Researcher: An aspartate with an arginine close by marks this site on phosphoribosyl-AMP cyclohydrolase, an enzyme of histidine biosynthesis. The binder is a nanobody, numbered sequentially along its chain.

The target is: MVELNFEKSVDGLLPAVVQDYVSGEVLMLAYINKLSWEKTLETGQAHYWSRSRNSLWLKGESSGNVQVIHDILVDCDSDTVVFKVDQIGDAACHTGHRSCFFRRVHQGELVVEGKPLFDPAQVYGSK

The starting design is: QVQLQESGGGLVQAGGSLRLSCAASGTFSFIYESGWYRQAPGKERELVASINNLGYTKYADSVKGRFTISRDNAKNTVYLQMNSLKPEDTAVYYCAVTDYYRGSPGGEKRYWGQGTQVTVSS

This is the structural model for those sequences.
């Protein structure tokens, strides 16, 4: 099993950049620890560590919109990864957007680009 | 559709070795898991070993340390090296692959080979 340099991080968390495996679009950034890394390798589905809940997080567990791992790139120091994924259900962001990076800095303002693929309140708000 | 061709089964004495091969062909999107299952007479089919597209392997407790699963991505072929065979390993061995289908929840399909007999004599 490939090992990452979790000891390099004070909190045992390393960043994971998430890209669409076909287009290369950056979908989100999240954090992994040793447990979520091992679960990702075991299942072929992206698992993260939720800092706010202090717990393991299978991306898309409630919605079914999991991220199927097609490829993993590891940086030169083994302390950052890129997950190249098939984002099931097309939206990586809980806001309904394909990417969590849907706002652009333009002339000193945040400008929303595009529209959510679904209404987040209809998918998540009833939980 | 995916077609699987197993080979390498046969009769072997206890303590011997066999290598099973499973070549995948046909139309598939993305094989994210491949594995070997076995079914002895009167028993349920059980997982023997699996390997996913990231290289993670799983083994049944009864075969750990004796069997090794591997794959050759260029040939779409998965192998099971079986060492230190025991009479209890006698079974029909089935290759299985799971093909995954872009963008569709529940779009995975599992395909099975026809099976190859492994018989270990004492």
């Amino acid at each position: 099993m490939v090992e990452l340099n979790f000891e390099k991080s004070v909190d045992g968390l390393l960043p994971a950049v998430v890209q669409d495996y076909v287009s290369g679009e950056v979908l989100m950034l999240a954090y992994i620890n040793k447990l979520s890394w091992e679960k990702t390798l075991e299942t072929g589905q992206a698992h993260y560590w939720s800092r706010s809940r202090n717990s393991l997080w299978l991306k898309g567990e409630s919605s079914g919109n999991v991220q199927v791992i097609h490829d993993i790139l590891v940086d030169c120091d083994s302390d950052t990864v890129v997950f190249k994924v098939d984002q099931i259900g097309d939206a990586a962001c809980h806001t309904g957007h394909r990417s969590c990076f849907f706002r652009r800095v333009h002339q000193g303002e945040l400008v929303v680009e595009g529209k959510p693929l679904f209404d987040p309140a209809q998918v998540y708000g009833s939980k | 559709q995916v077609q699987l061709q197993e080979s390498g089964g046969g009769l072997v004495q206890a303590g011997g070795s066999l290598r099973l091969s499973c070549a995948a062909s046909g139309t598939f999107s993305f094989i994210y898991e491949s594995g070997w299952y076995r079914q002895a007479p009167g028993k349920e089919r059980e997982l023997v070993a699996s390997i996913n597209n990231l290289g993670y392997t799983k083994y049944a407790d009864s075969v750990k340390g004796r069997f090794t699963i591997s794959r050759d991505n260029a040939k779409n072929t998965v192998y099971l090296q079986m060492n230190s065979l025991k009479p209890e390993d006698t079974a029909v061995y089935y290759c299985a692959v799971t093909d995954y289908y872009r963008g569709s929840p529940g779009g995975e399909k599992r395909y099975w080979g026809q099976g190859t007999q492994v018989t270990v004599s004492s």

How do they meet?

Modeller: Every structure here is computed, and each gain, loss or tie is an estimate rather than a measurement. The nanobody's CDR3 reaches that aspartate, target D20, and the region around D86 and I88. CDR2 lies against the target's helical L41 and E42 and its strand residue I69, while CDR1 touches H70.

Researcher: Take N52→P and N53→H in CDR2, with R102→Y in CDR3. N52 hydrogen-bonds to the target backbone at L41 and E42, and N53 at I69. R102 forms salt bridges with target D20 and D86 and rests on Y21 and V22, near the like-charged R98.

Modeller: This mutant underperforms the starting design in silico by a wide margin, with no reliable pose. Proline cannot donate a hydrogen bond and tyrosine lacks a positive charge, so several polar links may fail together.

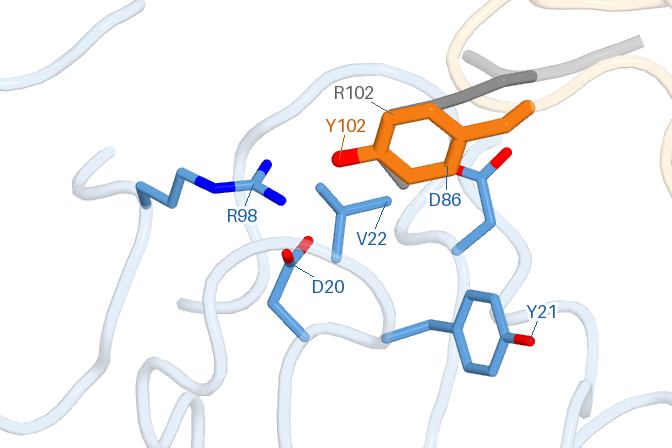
R102→Y near target D20, D86 and R98, with the old side chain gray, the new one orange and target residues blue. Dashes in these pictures mark polar contacts in a single prediction; a bond that most other predictions lack is treated as absent in the text.

Researcher: What about F30→L in CDR1, with L54→K and Y56→D in CDR2? F30 touches target H70, L54 nestles among target L41, I69 and I72, and Y56 covers target M1, L41 and E42.

Modeller: In silico it underperforms badly, and its placement is uncertain. Lysine would bring charge into a greasy patch, and aspartate might repel target E42, though neither change is isolated.

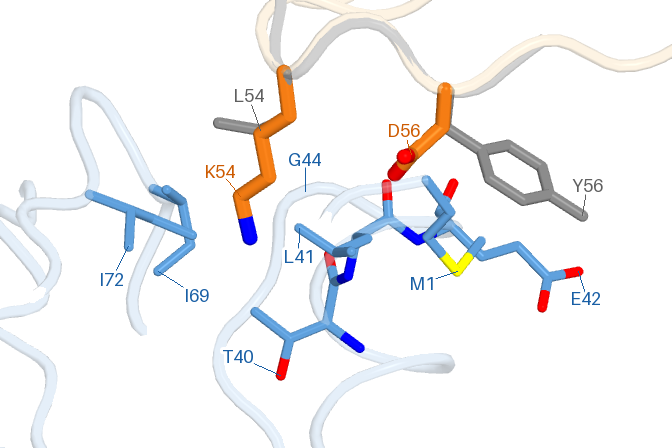
L54→K and Y56→D overlaid on the earlier pose, by target L41, E42, I69 and I72.

Researcher: Suppose Y56→L replaces the ring over target M1, L41 and E42, and R102→V the arginine paired with target D20 and D86?

Modeller: That pair heavily underperforms in silico, leaving no trustworthy pose. Both replacements are hydrophobic but smaller, so I suspect lost surface at 56, lost reach and charge at 102, or both.

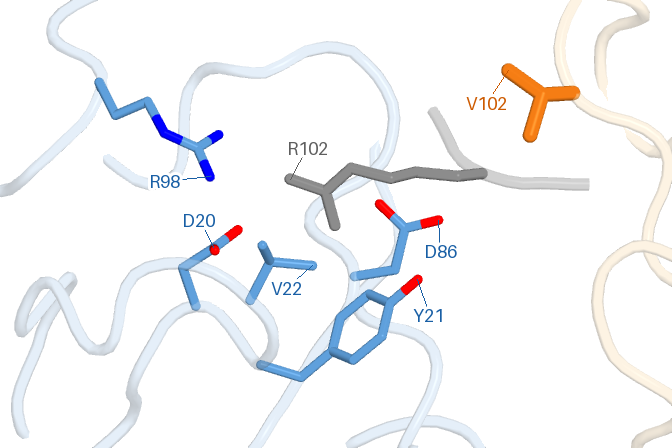
R102→V overlaid on the earlier pose, near target D20, Y21, V22 and D86.

Researcher: Consider L54→H, K58→L and R102→Y. L54 sits against target L41, I69 and I72, K58 in CDR2 grazes target E42, and R102 meets the target's aspartates.

Modeller: The mutant underperforms in silico by a long way and finds no convincing position. It removes positive charges near target acids and puts a polar ring on a nonpolar surface, any of which could matter.

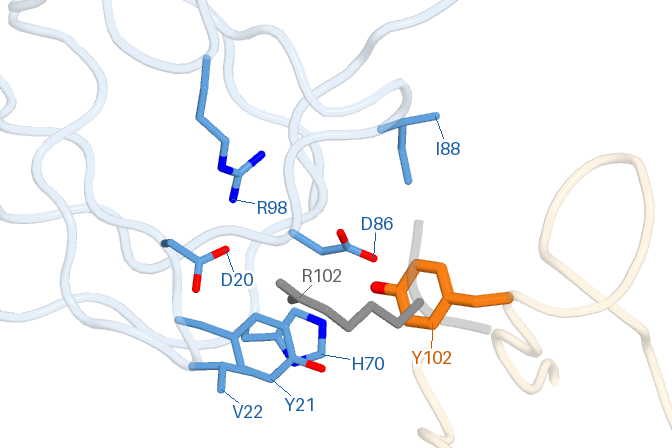
R102→Y overlaid on the earlier pose, with target D20, Y21, D86 and R98.

Researcher: How do N53→T and Y56→R fare? The asparagine bonds to the backbone of target I69, and the tyrosine lies over target M1, L41 and E42.

Modeller: Together they underperform sharply in silico, without a dependable pose. Arginine could in principle pair with target E42, but it may replace a ring poorly, and threonine may be too short for the backbone bond.

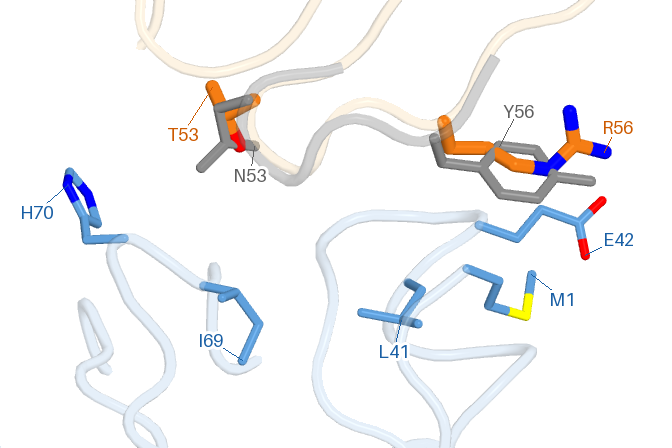
Y56→R and N53→T beside target M1, L41, E42 and I69.

Researcher: And Y56→W, at that same patch of target M1, L41 and E42, with Y101→K, whose CDR3 tyrosine only brushes target D86?

Modeller: This one outperforms the starting design in silico and becomes the running best, so both changes carry forward. W56 keeps the tyrosine's partners, and K101 still just brushes target D86. A broader ring may cover the patch better, or lysine may suit the acidic surroundings; the credit cannot be divided.

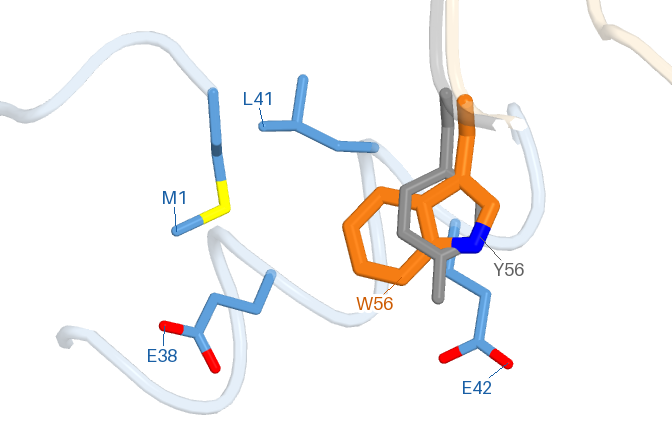
Y56→W against target M1, E38, L41 and E42.

Researcher: What does Y32→D do? In this model, that CDR1 tyrosine has no lasting contact with the target.

Modeller: It underperforms the running best in silico. D32 makes no lasting contact either, although binder F30 gains one with target V68. The contacts don't explain the loss; a negative charge may be unwelcome near this fairly acidic site.

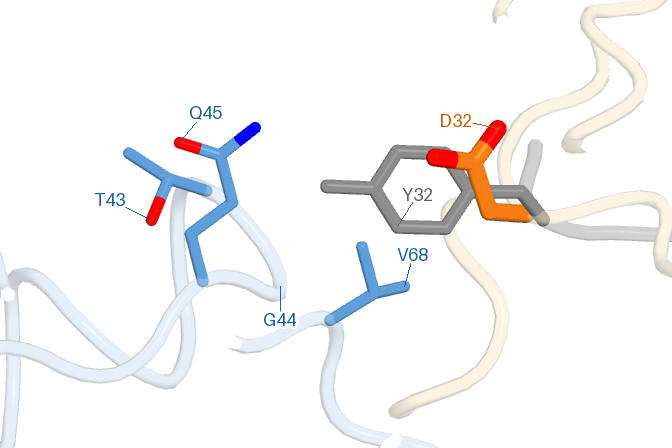
Y32→D near target T43, G44, Q45 and V68.

Researcher: Take N53→D alone, where the amide hydrogen-bonds to the backbone of target I69.

Modeller: Despite the similar shape, it underperforms drastically in silico, and the pose becomes unreliable. Asparagine can donate a hydrogen bond, whereas charged aspartate only accepts. I infer that the target backbone needs a donor here, or that it tolerates a nearby charge poorly.

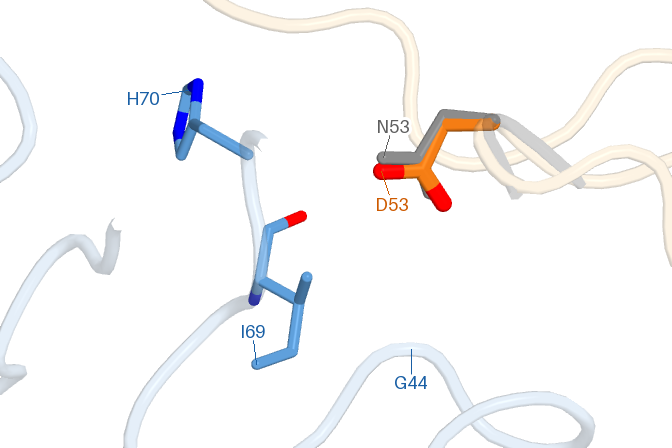
N53→D overlaid on the earlier pose, by target G44, I69 and H70.

Researcher: What of F30→N with W56→R? Those rings rest on target H70 and on target M1, L41 and E42, respectively.

Modeller: In silico the mutant underperforms by a large margin, with no settled pose. Trading both aromatic faces for polar groups probably costs packing. Arginine at 56 again accompanies a big loss, though again with another change.

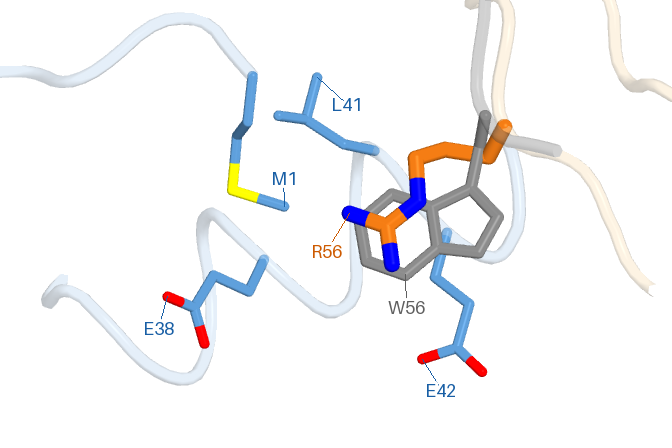
W56→R beside target M1, E38, L41 and E42.

Researcher: Now L54→Q and R102→W. The leucine contacts target L41, I69 and I72. In the running best, the arginine pairs with target D20 and leans on Y21, V22 and D86.

Modeller: They greatly underperform in silico, and no pose is credible. Tryptophan offers bulk but cannot form the salt bridge, while glutamine's amide seems ill suited to the leucine's hydrophobic neighbours.

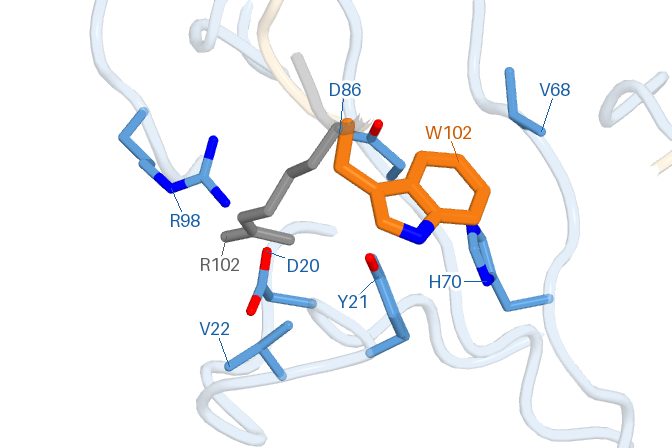
R102→W overlaid on the earlier pose, near target D20, Y21, V22 and D86.

Researcher: Suppose N53→D, at the bond to target I69, comes with L54→M, at target L41, I69 and I72?

Modeller: The combination underperforms severely in silico and cannot be placed with confidence. N53→D does that alone, so we learn little about methionine except that it offers no rescue.

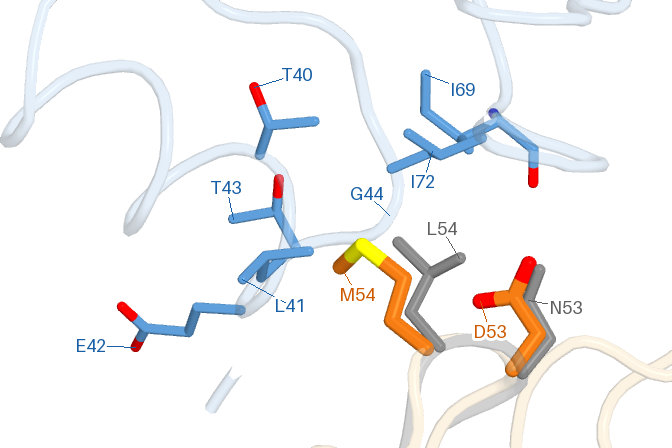
L54→M and N53→D overlaid on the earlier pose, by target L41, I69 and I72.

Researcher: How about Y100→W in CDR3, where the tyrosine lies on target V68 and I88?

Modeller: It roughly ties with the running best in silico and is not kept. W100 retains those partners and adds target V66, while binder P105 picks up target G89. Extra contact brings no evident gain, which suggests that ring size is not limiting here.

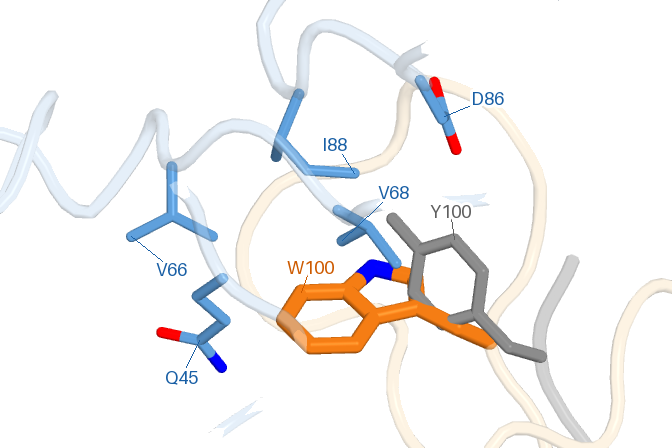
Y100→W among target V66, V68, D86 and I88.

Researcher: And W56→Q by itself, replacing the ring over target M1, L41 and E42?

Modeller: Glutamine underperforms tryptophan in silico. It still touches target L41 and E42 but loses M1. Because this change stands alone, it is the clearest sign that a broad side chain helps at 56, probably by spanning the whole patch.

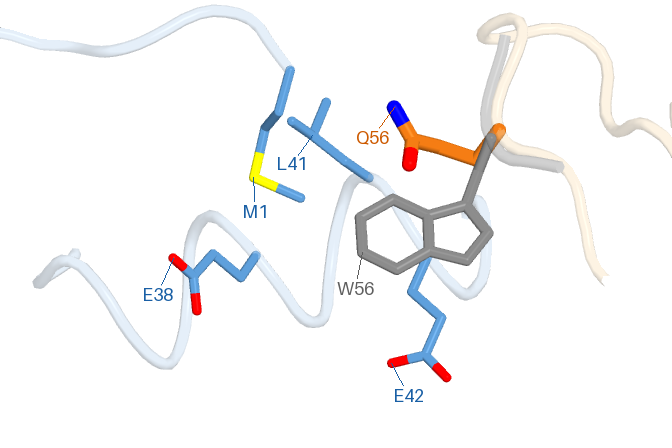
W56→Q with target M1, E38, L41 and E42.

Researcher: Consider F30→I, N53→M and R102→H. The old residues touch target H70, bond to target I69 and pair with target D20, respectively.

Modeller: This mutant underperforms massively in silico, with its pose in doubt. Methionine's side chain cannot donate the hydrogen bond, and histidine is shorter than arginine and mostly uncharged, so both polar anchors are plausibly lost.

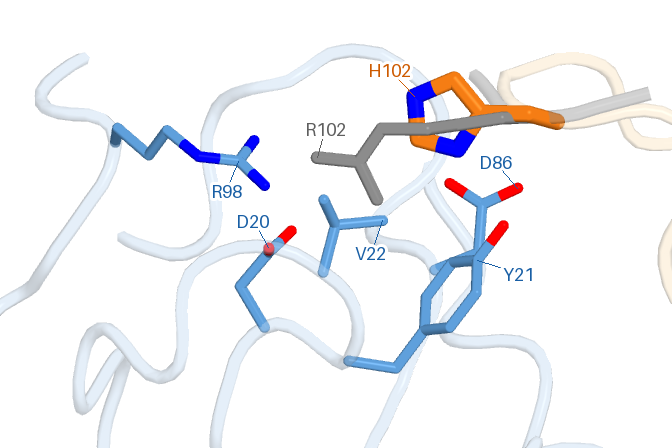
R102→H near target D20, Y21, V22, D86 and R98.

Researcher: What if it is F30→L, N53→A and R102→H, at those same contacts with target H70, I69 and D20?

Modeller: Again it underperforms in silico by a wide margin, with no secure placement. Alanine cannot supply the bond to target I69 either. The polar losses could suffice, so the importance of the binder's F30 remains open.

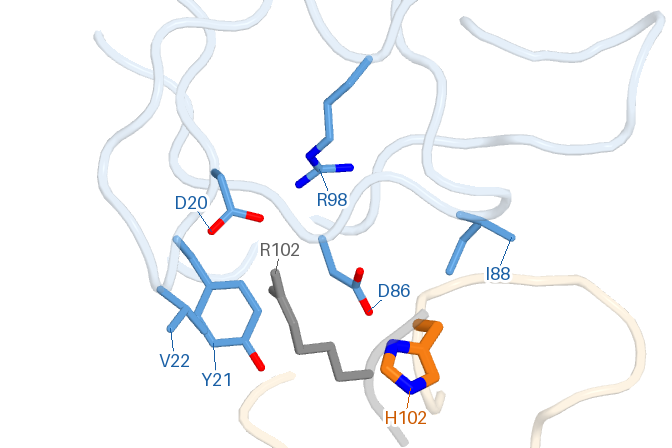
R102→H overlaid on the earlier pose, by target D20, Y21, D86 and R98.

Researcher: Take Y100→R, replacing the ring on target V68 and I88.

Modeller: Arginine outperforms tyrosine in silico and joins the running best. In this model R100 touches only target V68 and forms no salt bridge, so the contacts don't account for the gain. Its aliphatic stem may preserve some packing while its charge complements the acidic surroundings.

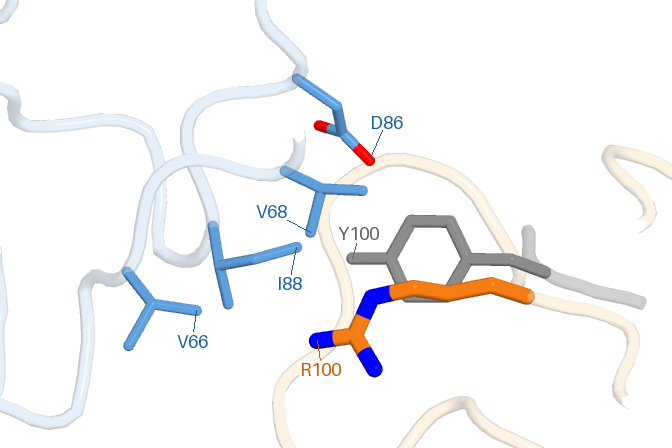
Y100→R near target V66, V68, D86 and I88.

Researcher: What about F28→P and Y32→P in CDR1, with S104→Q in CDR3? F28 has no stable target contact. Y32 now hydrogen-bonds to the backbone of target T43 and rests on G44 and V68, and S104 skims target I88.

Modeller: The mutant outperforms the running best in silico, and all its changes carry forward. Neither proline holds a target contact, and Q104 still only skims target I88. The gain comes despite losing Y32's interactions. Prolines might stiffen CDR1 in a useful shape, but no change is isolated.

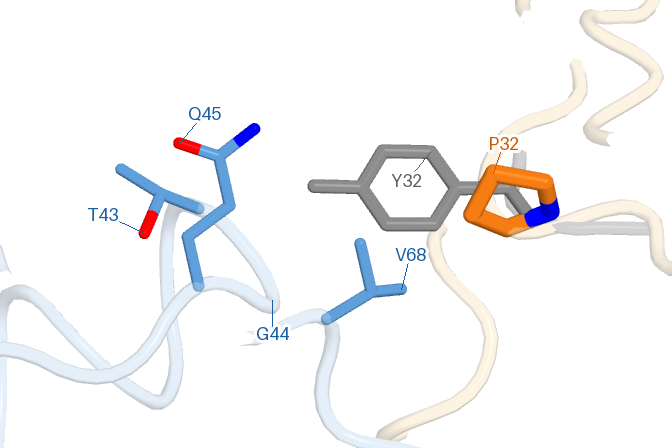
Y32→P beside target T43, G44, Q45 and V68.

Researcher: And S29→H in CDR1, T57→A in CDR2 and G106→D in CDR3? None of the old residues keeps contact with the target.

Modeller: In silico it comes out about level, and the running best stands. The new residues also stay clear of the target, which probably explains the tolerance.

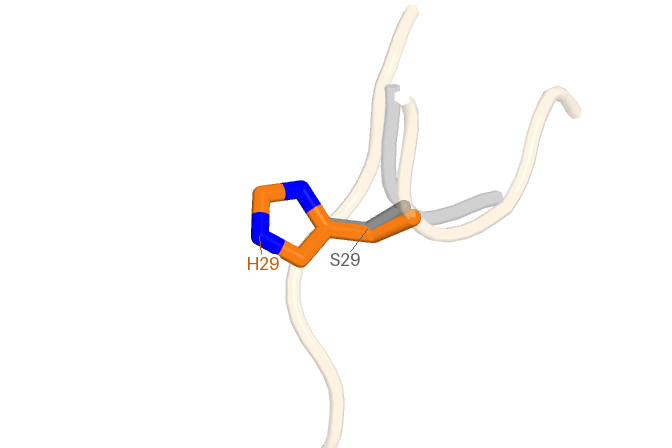
S29→H, with no target residue close enough to draw.

Researcher: Which design is best overall?

Modeller: The one carrying F28→P, Y32→P, Y56→W, Y100→R, Y101→K and S104→Q. It far outperforms the starting design in silico, and its predicted interface is confident.

Its sequence is: QVQLQESGGGLVQAGGSLRLSCAASGTPSFIPESGWYRQAPGKERELVASINNLGWTKYADSVKGRFTISRDNAKNTVYLQMNSLKPEDTAVYYCAVTDRKRGQPGGEKRYWGQGTQVTVSS

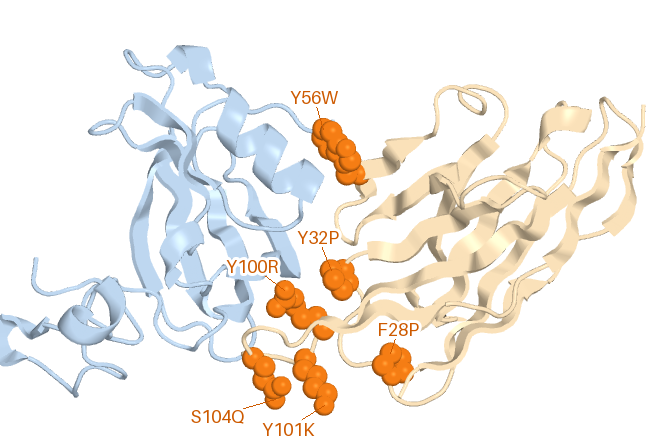
The whole final complex, with the target pale blue, the binder pale orange and side chains that differ from the start as orange spheres.

Researcher: So what does this target want from a binder?

Modeller: The predictions favor a CDR2 that combines backbone hydrogen bonds with hydrophobic packing. Binder N52 bonds to target L41 and E42, and N53 to target I69. Hydrophobic L54 fits against target L41, I69 and I72, a broad aromatic at 56 spans target M1, L41 and E42, and K58 forms a salt bridge with that E42. In CDR1, F30 rests on target V68 and H70.

In CDR3 they favor long, positive side chains. R102 pairs with target D20 despite the nearby R98, and R100 lies on target V68 and I88 in the final model. The backbone of binder G103 bonds to target D86 and G89, with P105 against target I88 and G89.

They disfavor aspartate at binder 53 most clearly, then glutamine at 56 and aspartate at 32. Replacing L54 or R102 always accompanies a large predicted loss, but only alongside other changes, so keeping them is prudent rather than proven.